# Nanobody design against a DUF1127 domain-containing protein

The target was a DUF1127 domain-containing protein from Roseobacteraceae.

Target sequence: MAHALSNTSIGFGPNSSVSKLVTAFKTARARRAIFAQTYSELASLNDRELADIGVARSNIRAIAKKHAESAL

Starting nanobody, numbered sequentially (residues not marked as the target's belong to this chain): QVQLQESGGGLVQAGGSLRLSCAASGNTDSIKTMGWYRQAPGKERELVAGITSSGRTKYADSVKGRFTISRDNAKNTVYLQMNSLKPEDTAVYYCAVGLLLGSDRPSGLVYWGQGTQVTVSS

Co-folded model of the target and the binder:
């Protein structure tokens, strides 16, 4: 009895629909991890240390987001 | 993507000088700190010098007074002037850029150059 009638649209090669979804998920998870690491490192700096690298404390989240997007 | 182009390494006699350069290109908006690490054979990579976008500098104790780091923010280029070179300075020197450069390793989003050999003969 065949219960997998839609399987013909799903491939498992490097360019398949499933492979593209897995890659997108891994990329999103990696980006979130980079964001969390970057945010934590910047948030641990005092105001003088932030000024030394040209970062305002109010901009930490935006900078961490930009870094995460640029890394991938 | 950030690409780093290093130059200035080579062979020099003890007591001599070299100037290293490292130019960053590509998506450079995220670069806040630039600097140099070095690795001698059989040793761990170590920070030599770093400089922030505000110009604050940091040096390994072994190079203080002999090496001077500087940067040109308009060109996204960092320079290391190495004077009074000693055989113990022999290593591959790596340009590094990113958010923060720690004494043991950089942190945050980090890019590395391919390395340039500095050899100081006695």
């Amino acid at each position: 009895m065949a219960h997998a009638l839609s399987n013909t649209s799903i491939g498992f090669g490097p360019n398949s629909s499933v492979s593209k979804l897995v890659t997108a998920f891994k990329t999103a998870r990696a980006r979130r991890a980079i964001f969390a690491q970057t945010y934590s490192e910047l948030a641990s700096l005092n105001d003088r240390e932030l000024a030394d690298i040209g970062v305002a404390r109010s901009n930490i989240r935006a900078i961490a987001k930009k870094h995460a997007e640029s890394a991938l | 993507q950030v690409q780093l182009q290093e130059s200035g390494g080579g062979l020099v006699q003890a007591g001599g000088s070299l100037r290293l350069s490292c130019a960053a290109s590509g998506n450079t908006d995220s670069i806040k700190t630039m600097g140099w690490y070095r690795q001698a054979p059989g040793k761990e990579r170590e920070l030599v010098a770093g400089i922030t976008s505000s110009g604050r500098t940091k040096y390994a104790d072994s190079v203080k007074g002999r090496f001077t780091i500087s940067r040109d923010n308009a060109k996204n280029t960092v320079y290391l002037q190495m004077n009074s070179l000693k055989p113990e300075d022999t290593a591959v020197y790596y340009c590094a850029v990113g958010l923060l450069l720690g004494s043991d390793r950089p942190s945050g989003l980090v890019y590395w150059g391919q390395g340039t050999q500095v050899t100081v003969s006695s």

All structures and outcomes came from comparing computed predictions, and none was measured.

Step 1. T52V and S54N in CDR2 were combined with S107A and L109V in CDR3. The starting nanobody had no reliable placement on the target, so the old residues had no assignable contacts. The variant was expected to bind more weakly than the start, which remained the running best. It could not be placed reliably either, leaving the loss unexplained.

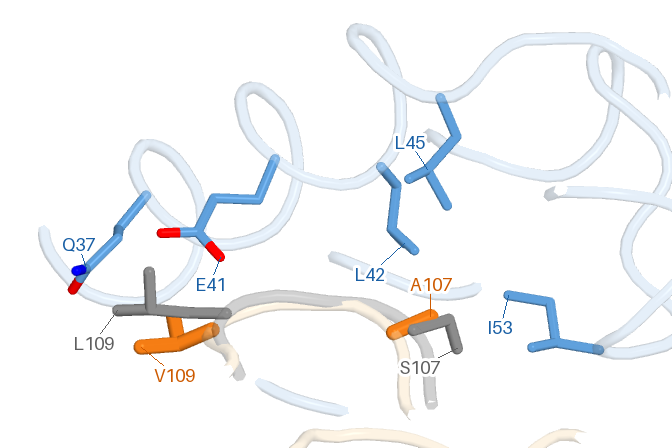
L109V and S107A near target Q37, E41 and L42, with the old binder laid onto the new pose, old side chains gray, new ones orange and target residues blue. These views use one predicted model apiece and draw its polar contacts as dashes; a bond that most other predictions lack is treated as absent in the text.

Step 2. The changes were T33N in CDR1, R56A in CDR2, and L99I and G108D in CDR3, again at positions without known contacts. The model suggested that they loosened binding, and they were dropped. The binding mode remained too uncertain to show why.

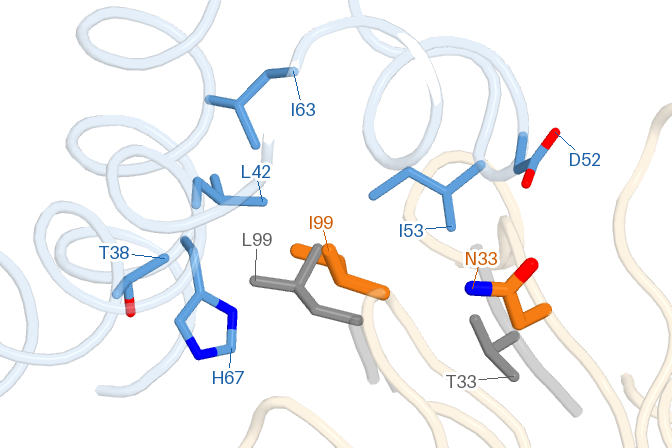
L99I and T33N with target T38, L42, I53 and H67.

Step 3. G108I alone gave a branched hydrophobic side chain to a CDR3 glycine with no established partner. Against the running best, the variant won on predicted affinity and was kept. The nanobody now took a defined position, with I108 against target I34 and Q37 and its backbone hydrogen-bonded to target H67. Added nonpolar contact, a less flexible loop, or both probably helped.

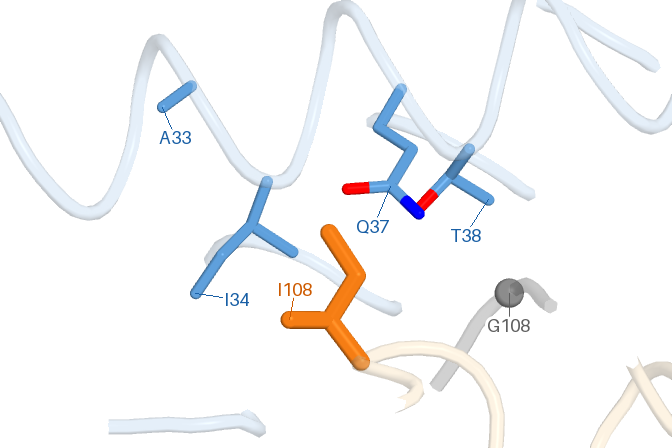
G108I near target I34 and Q37, with the old binder laid onto the new pose.

Step 4. S53Q in CDR2 came with I108V and L109P in CDR3. S53 had hydrogen-bonded to the backbone of target D52, I108 had touched target I34, Q37 and H67, and L109 had rested on target T38 and E41. The set seemed to diminish predicted affinity and was dropped. No dependable complex emerged. Trimming two neighboring hydrophobic side chains may have weakened their hold on the target helix.

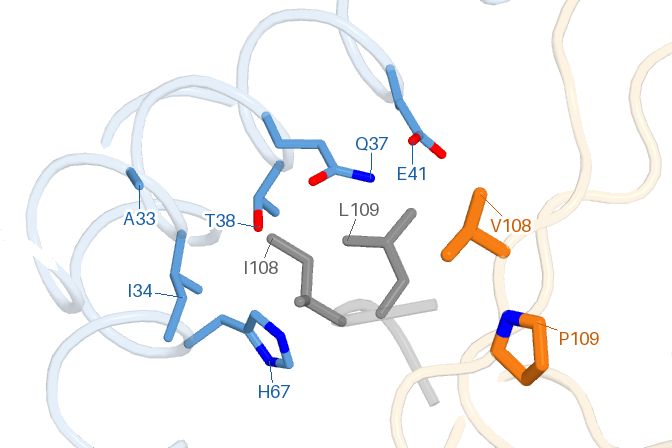
I108V and L109P near target I34, Q37, T38 and E41, with the variant laid onto the earlier pose.

Step 5. T52V and R56P in CDR2 were joined by L100R in CDR3. T52 had hydrogen-bonded to the backbone of target D52, R56 had formed a salt bridge with that aspartate, and L100 had touched target L45. The variant was predicted to bind far worse and was discarded. Its placement was uncertain, but valine lacks the hydroxyl and proline the charge that those CDR2 bonds needed, which may explain the loss.

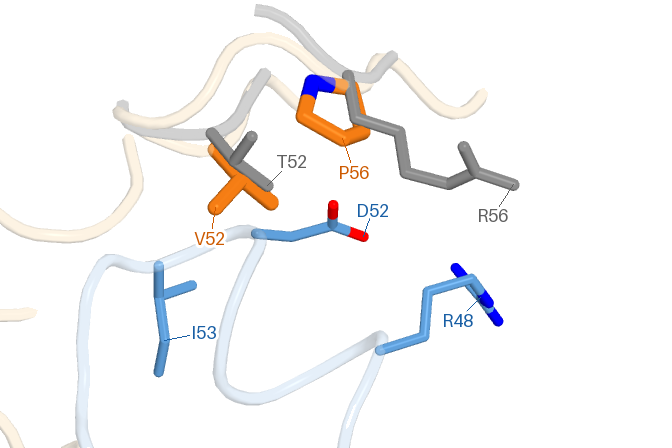
T52V and R56P near target R48, D52 and I53, with the variant laid onto the earlier pose.

Step 6. N27E changed a CDR1 residue with no consistent contact, and L99P a CDR3 residue lying against target H67. The variant was expected to bind more strongly than the running best and replaced it. E27 hydrogen-bonded to target S70, while P99 reached target T38 and L42 as well as H67. Elsewhere, Q1 bonded to the backbone of target L72 and S30 met target K66 and H67, though S53 lost its bond to target D52. The new polar contact or a stiffer CDR3 could have been responsible.

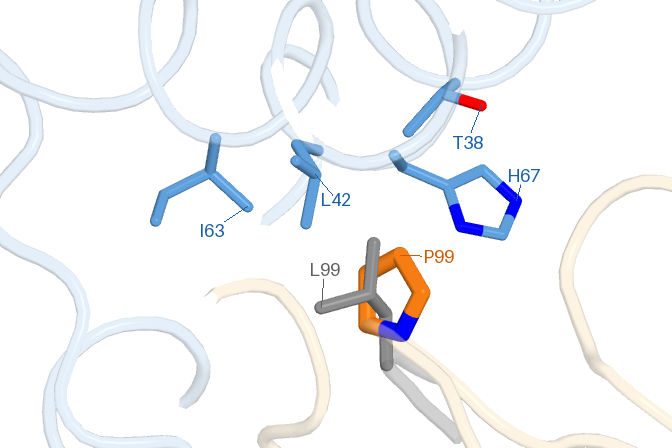
L99P among target T38, L42, I63 and H67.

Step 7. T52K, R56D, P99H and P106H were made together. T52 and R56 had held target D52, P99 had sat among target T38, L42 and H67, and P106 in CDR3 had grazed target Q37. Modeling suggested much looser binding, and the changes were dropped. There was no trustworthy pose to inspect. D56 would plausibly repel target D52, and the larger residues at 52 and 99 may have fitted poorly.

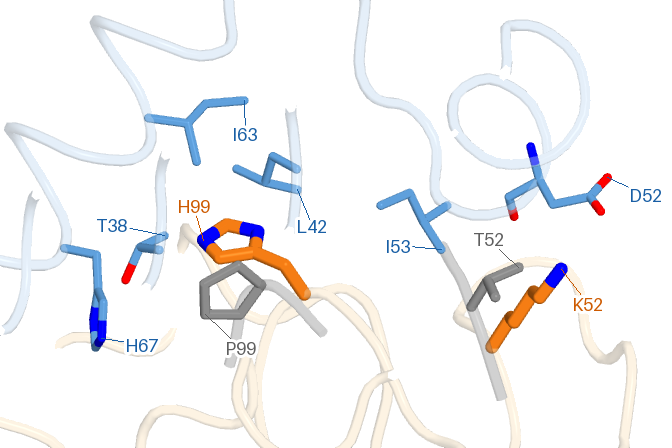
P99H and T52K with target T38, L42, D52, I53 and H67.

Step 8. L101P alone replaced a CDR3 leucine that made no lasting contact with the target. Against the running best, the variant lost on predicted affinity, so leucine stayed. The complex became uncertain, and no lost leucine contact accounted for that. Proline may have restricted the backbone in a way that did not suit this version of the loop.

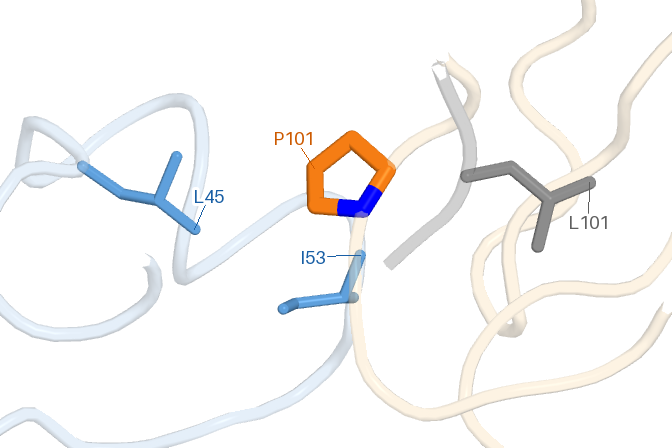
L101P beside target L45 and I53.

Step 9. T33S in CDR1 accompanied S53M, S54R and K58N in CDR2. T33 had brushed target I53, S53 and S54 had hydrogen-bonded to the backbones of target I53 and D52 respectively, and K58 had no regular partner. The set seemed to enhance predicted affinity and was carried forward. M53 lay against target I53, R54 made a backbone-to-backbone hydrogen bond with target D52, and P106 gained contact with target E41. S33 and N58 behaved like their predecessors. Methionine's hydrophobic contact was a plausible contributor, though it was not tested alone.

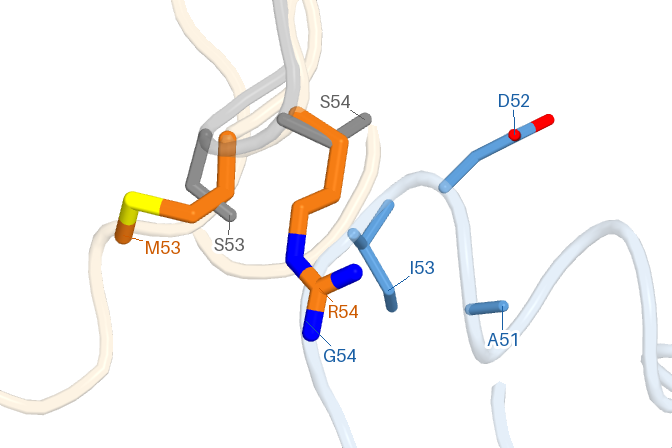
S54R and S53M along target A51, D52, I53 and G54.

Step 10. The changes were T52R, P99L, P106H and I108T. T52 had bonded to the backbone of target D52, while the CDR3 residues had together covered target I34, Q37, T38, E41, L42 and H67. The modeled interface bound far worse, and the variant was discarded. R52 still touched target D52 and I53 but lacked the hydrogen bond. L99 met target I63 and H67, H106 disengaged, and T108 made only a hydrogen bond to target Q37. Reduced packing along the target's I34–L42 helix probably outweighed the contacts gained elsewhere.

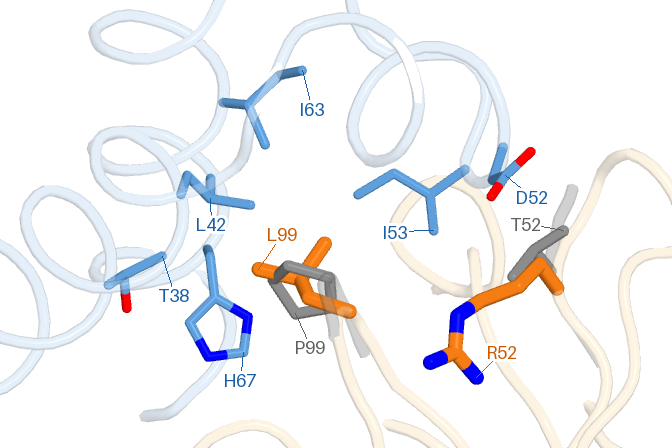
P99L and T52R with target T38, L42, D52, I63 and H67.

Step 11. E27N, M53S, P99L and I108G restored four starting residues. E27 had bonded to target S70, M53 had touched target I53, and P99 and I108 had linked the target's I34–L42 helix with its H67. The variant was expected to bind much more weakly than the running best and was dropped. It had no settled position, plausibly because several supporting contacts were withdrawn at once.

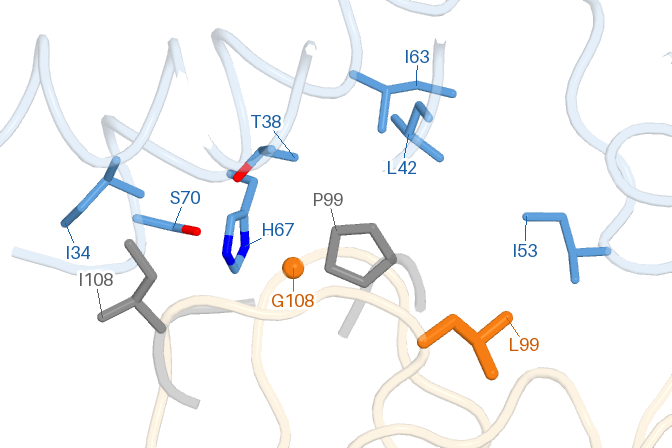
P99L and I108G with target I34, T38, L42 and H67.

Step 12. K32N, R54N, I108G and V110S spanned all three CDRs. K32 had lain across target I53, V55 and I63, R54 against target D52, and I108 against target I34 and Q37, while V110 had skimmed target H67. The model suggested that the set greatly loosened binding, and it was discarded. New contacts could not be assigned. Less nonpolar surface at 32 and 108 was one possible cause.

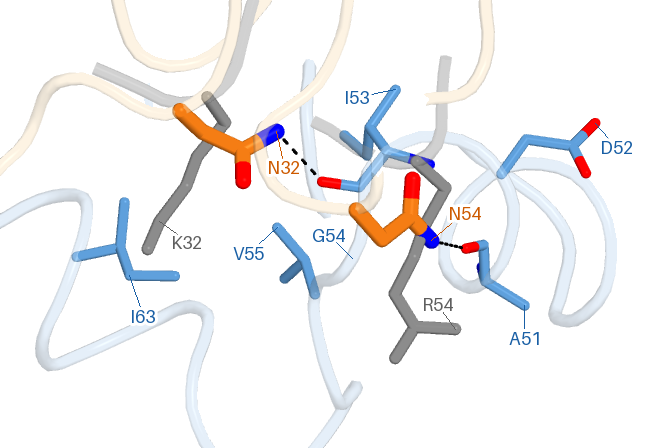
K32N and R54N near target D52, I53, V55 and I63.

Step 13. K32Q and I108G replaced the lysine lying across target I53, V55 and I63 and the isoleucine on target I34 and Q37. Against the running best, the variant lost heavily on predicted affinity and was dropped. Q32 no longer reached target I63, G108 kept only the backbone bond to target H67, and P106 left target E41. Both lost packing and glycine's flexibility may have mattered, consistent with step 3.

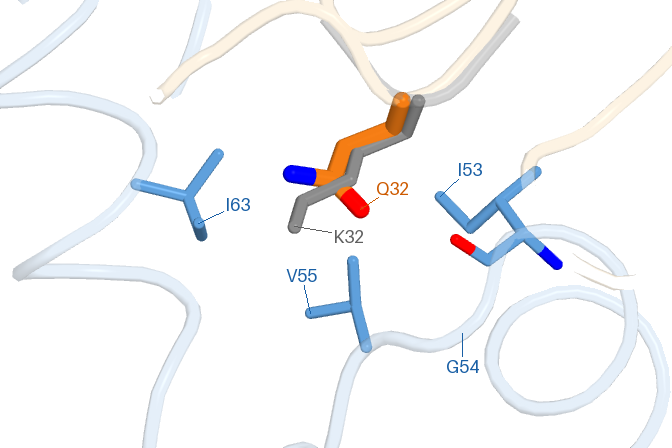
K32Q beside target I53, V55 and I63.

Step 14. L101P, I108P and V110A all fell in CDR3. L101 had no stable contact, I108 had engaged target I34, Q37 and H67, and V110 had only grazed target H67. Together they seemed to enhance predicted affinity and were kept. P101 now rested on target L45 and I53, P108 just brushed target Q37, and A110 had no steady partner. L109 gained target Q37, while L100 left target L45 and P106 left target E41. Since L101P alone had been unfavorable in an earlier background, the gain probably depended on the shape of the loop as a whole.

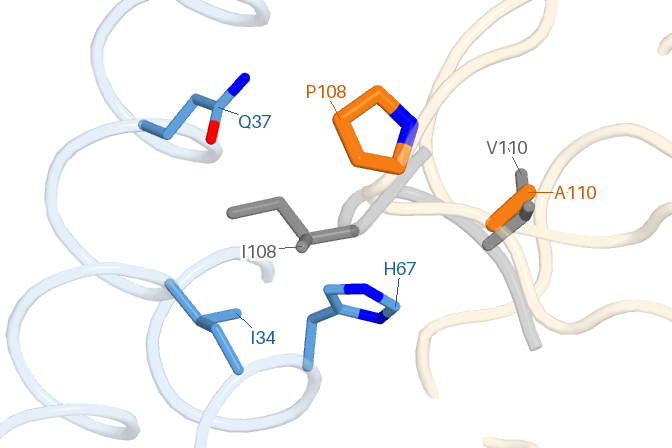
I108P and V110A near target I34, Q37 and H67.

Step 15. S30N in CDR1 was combined with L100K and P108T. S30 had touched target K66 and hydrogen-bonded to target H67, L100 had lain on target E41 and L42, and P108 had brushed target Q37. The modeled interface bound far worse, so the running best stayed. K100 formed a salt bridge with target E41 but left target L42, N30 kept only target K66, and T108 made no consistent contact. K32 also lost target I63, and P99 lost target T38. The charge pair apparently could not offset these losses.

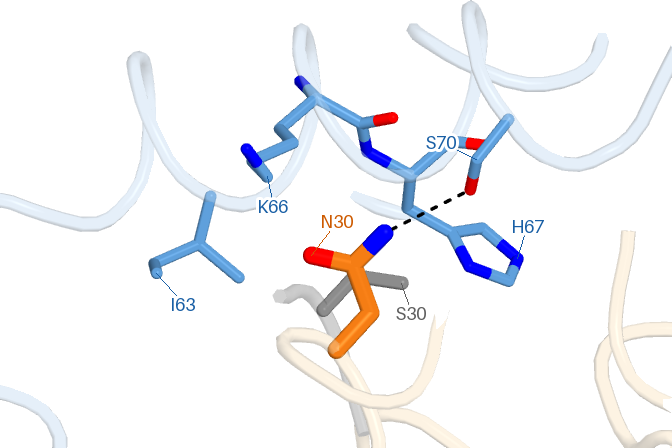
S30N beside target K66, H67 and S70.

Step 16. P99A and L109H altered two CDR3 residues that spanned the target's helices. P99 had touched target T38 and H67, and L109 had lain on target Q37 and T38 with its backbone bonded to target H67. The variant was expected to bind much more weakly than the running best and was dropped. It could not be positioned with confidence. Alanine may have relaxed the loop, and histidine may have been too polar to replace leucine.

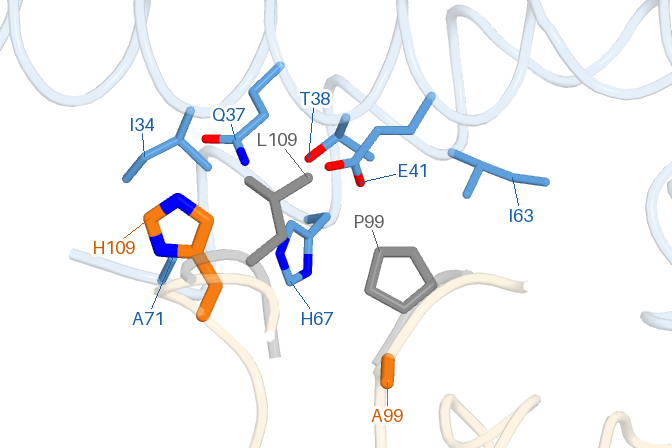
L109H and P99A among target Q37, T38, E41 and H67.

Step 17. S30F came with L100R, P101K and L109D. S30 had sat against target K66 and H67, while the three CDR3 residues had covered target Q37, T38, E41, L42, L45 and I53. Modeling suggested far looser binding, and the set was discarded. No credible pose remained. Three new charges probably suited this partly hydrophobic surface poorly, and phenylalanine may have crowded the serine's site.

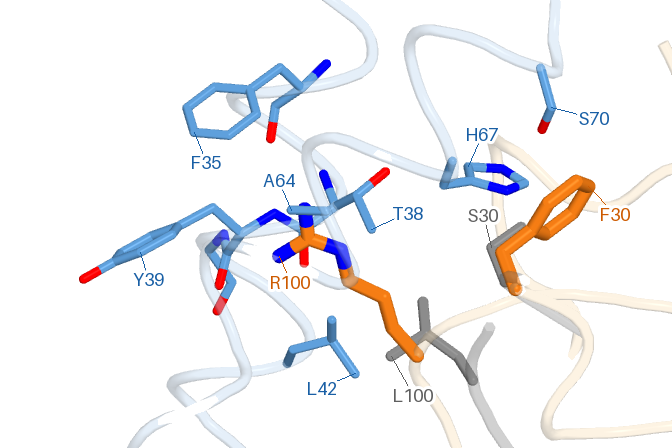
L100R and S30F near target T38, L42, H67 and S70, with the variant laid onto the earlier pose.

Step 18. The changes were K32N, T52K, R54N and P101V. K32 had touched target I53, V55 and I63, T52 and R54 had bonded to the backbone of target D52, and P101 had rested on target L45 and I53. Against the running best, the variant lost by a wide margin on predicted affinity and was dropped. Its contacts were unresolved, but all four changes surrounded target D52–V55 and may have disrupted the fit there.

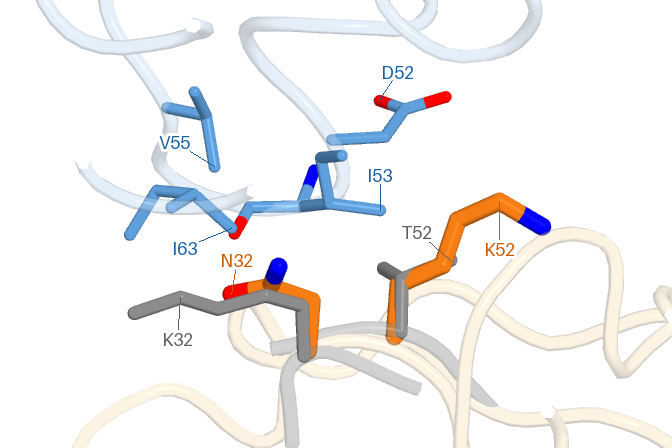
T52K and K32N near target D52, I53, V55 and I63, with the variant laid onto the earlier pose.

The overall best was the design from step 14, carrying N27E, T33S, S53M, S54R, K58N, L99P, L101P, G108P and V110A. It was predicted to bind far better than the start, with moderate confidence in its interface.

Final sequence: QVQLQESGGGLVQAGGSLRLSCAASGETDSIKSMGWYRQAPGKERELVAGITMRGRTNYADSVKGRFTISRDNAKNTVYLQMNSLKPEDTAVYYCAVGPLPGSDRPSPLAYWGQGTQVTVSS

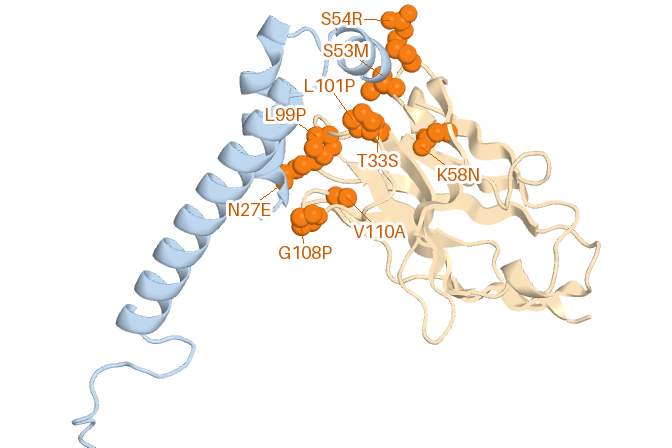
The whole final complex, with the target pale blue, the binder pale orange and side chains that differ from the start as orange spheres.

The predictions favored a nonpolar, proline-rich CDR3, with P99, L100, P101 and L109 covering the target's Q37–L45 stretch and reaching its I53 and H67. Position 108 did better with isoleucine than glycine, and accepted proline alongside P101 and A110. Around target D52–V55, the favored residues were a hydroxyl-bearing T52, a hydrophobic M53, a positively charged R56 and a long K32 that also reached target I63, with R54 bonding through its backbone. Along target K66–L72, a small polar S30 worked with Q1, E27 and Y111.

The predictions disfavored sets that put charged or polar residues at the nonpolar CDR3 positions, shortened K32, enlarged S30, or replaced T52 or R56. Most of these preferences came from combined changes, so they supported the overall pattern more firmly than any single residue.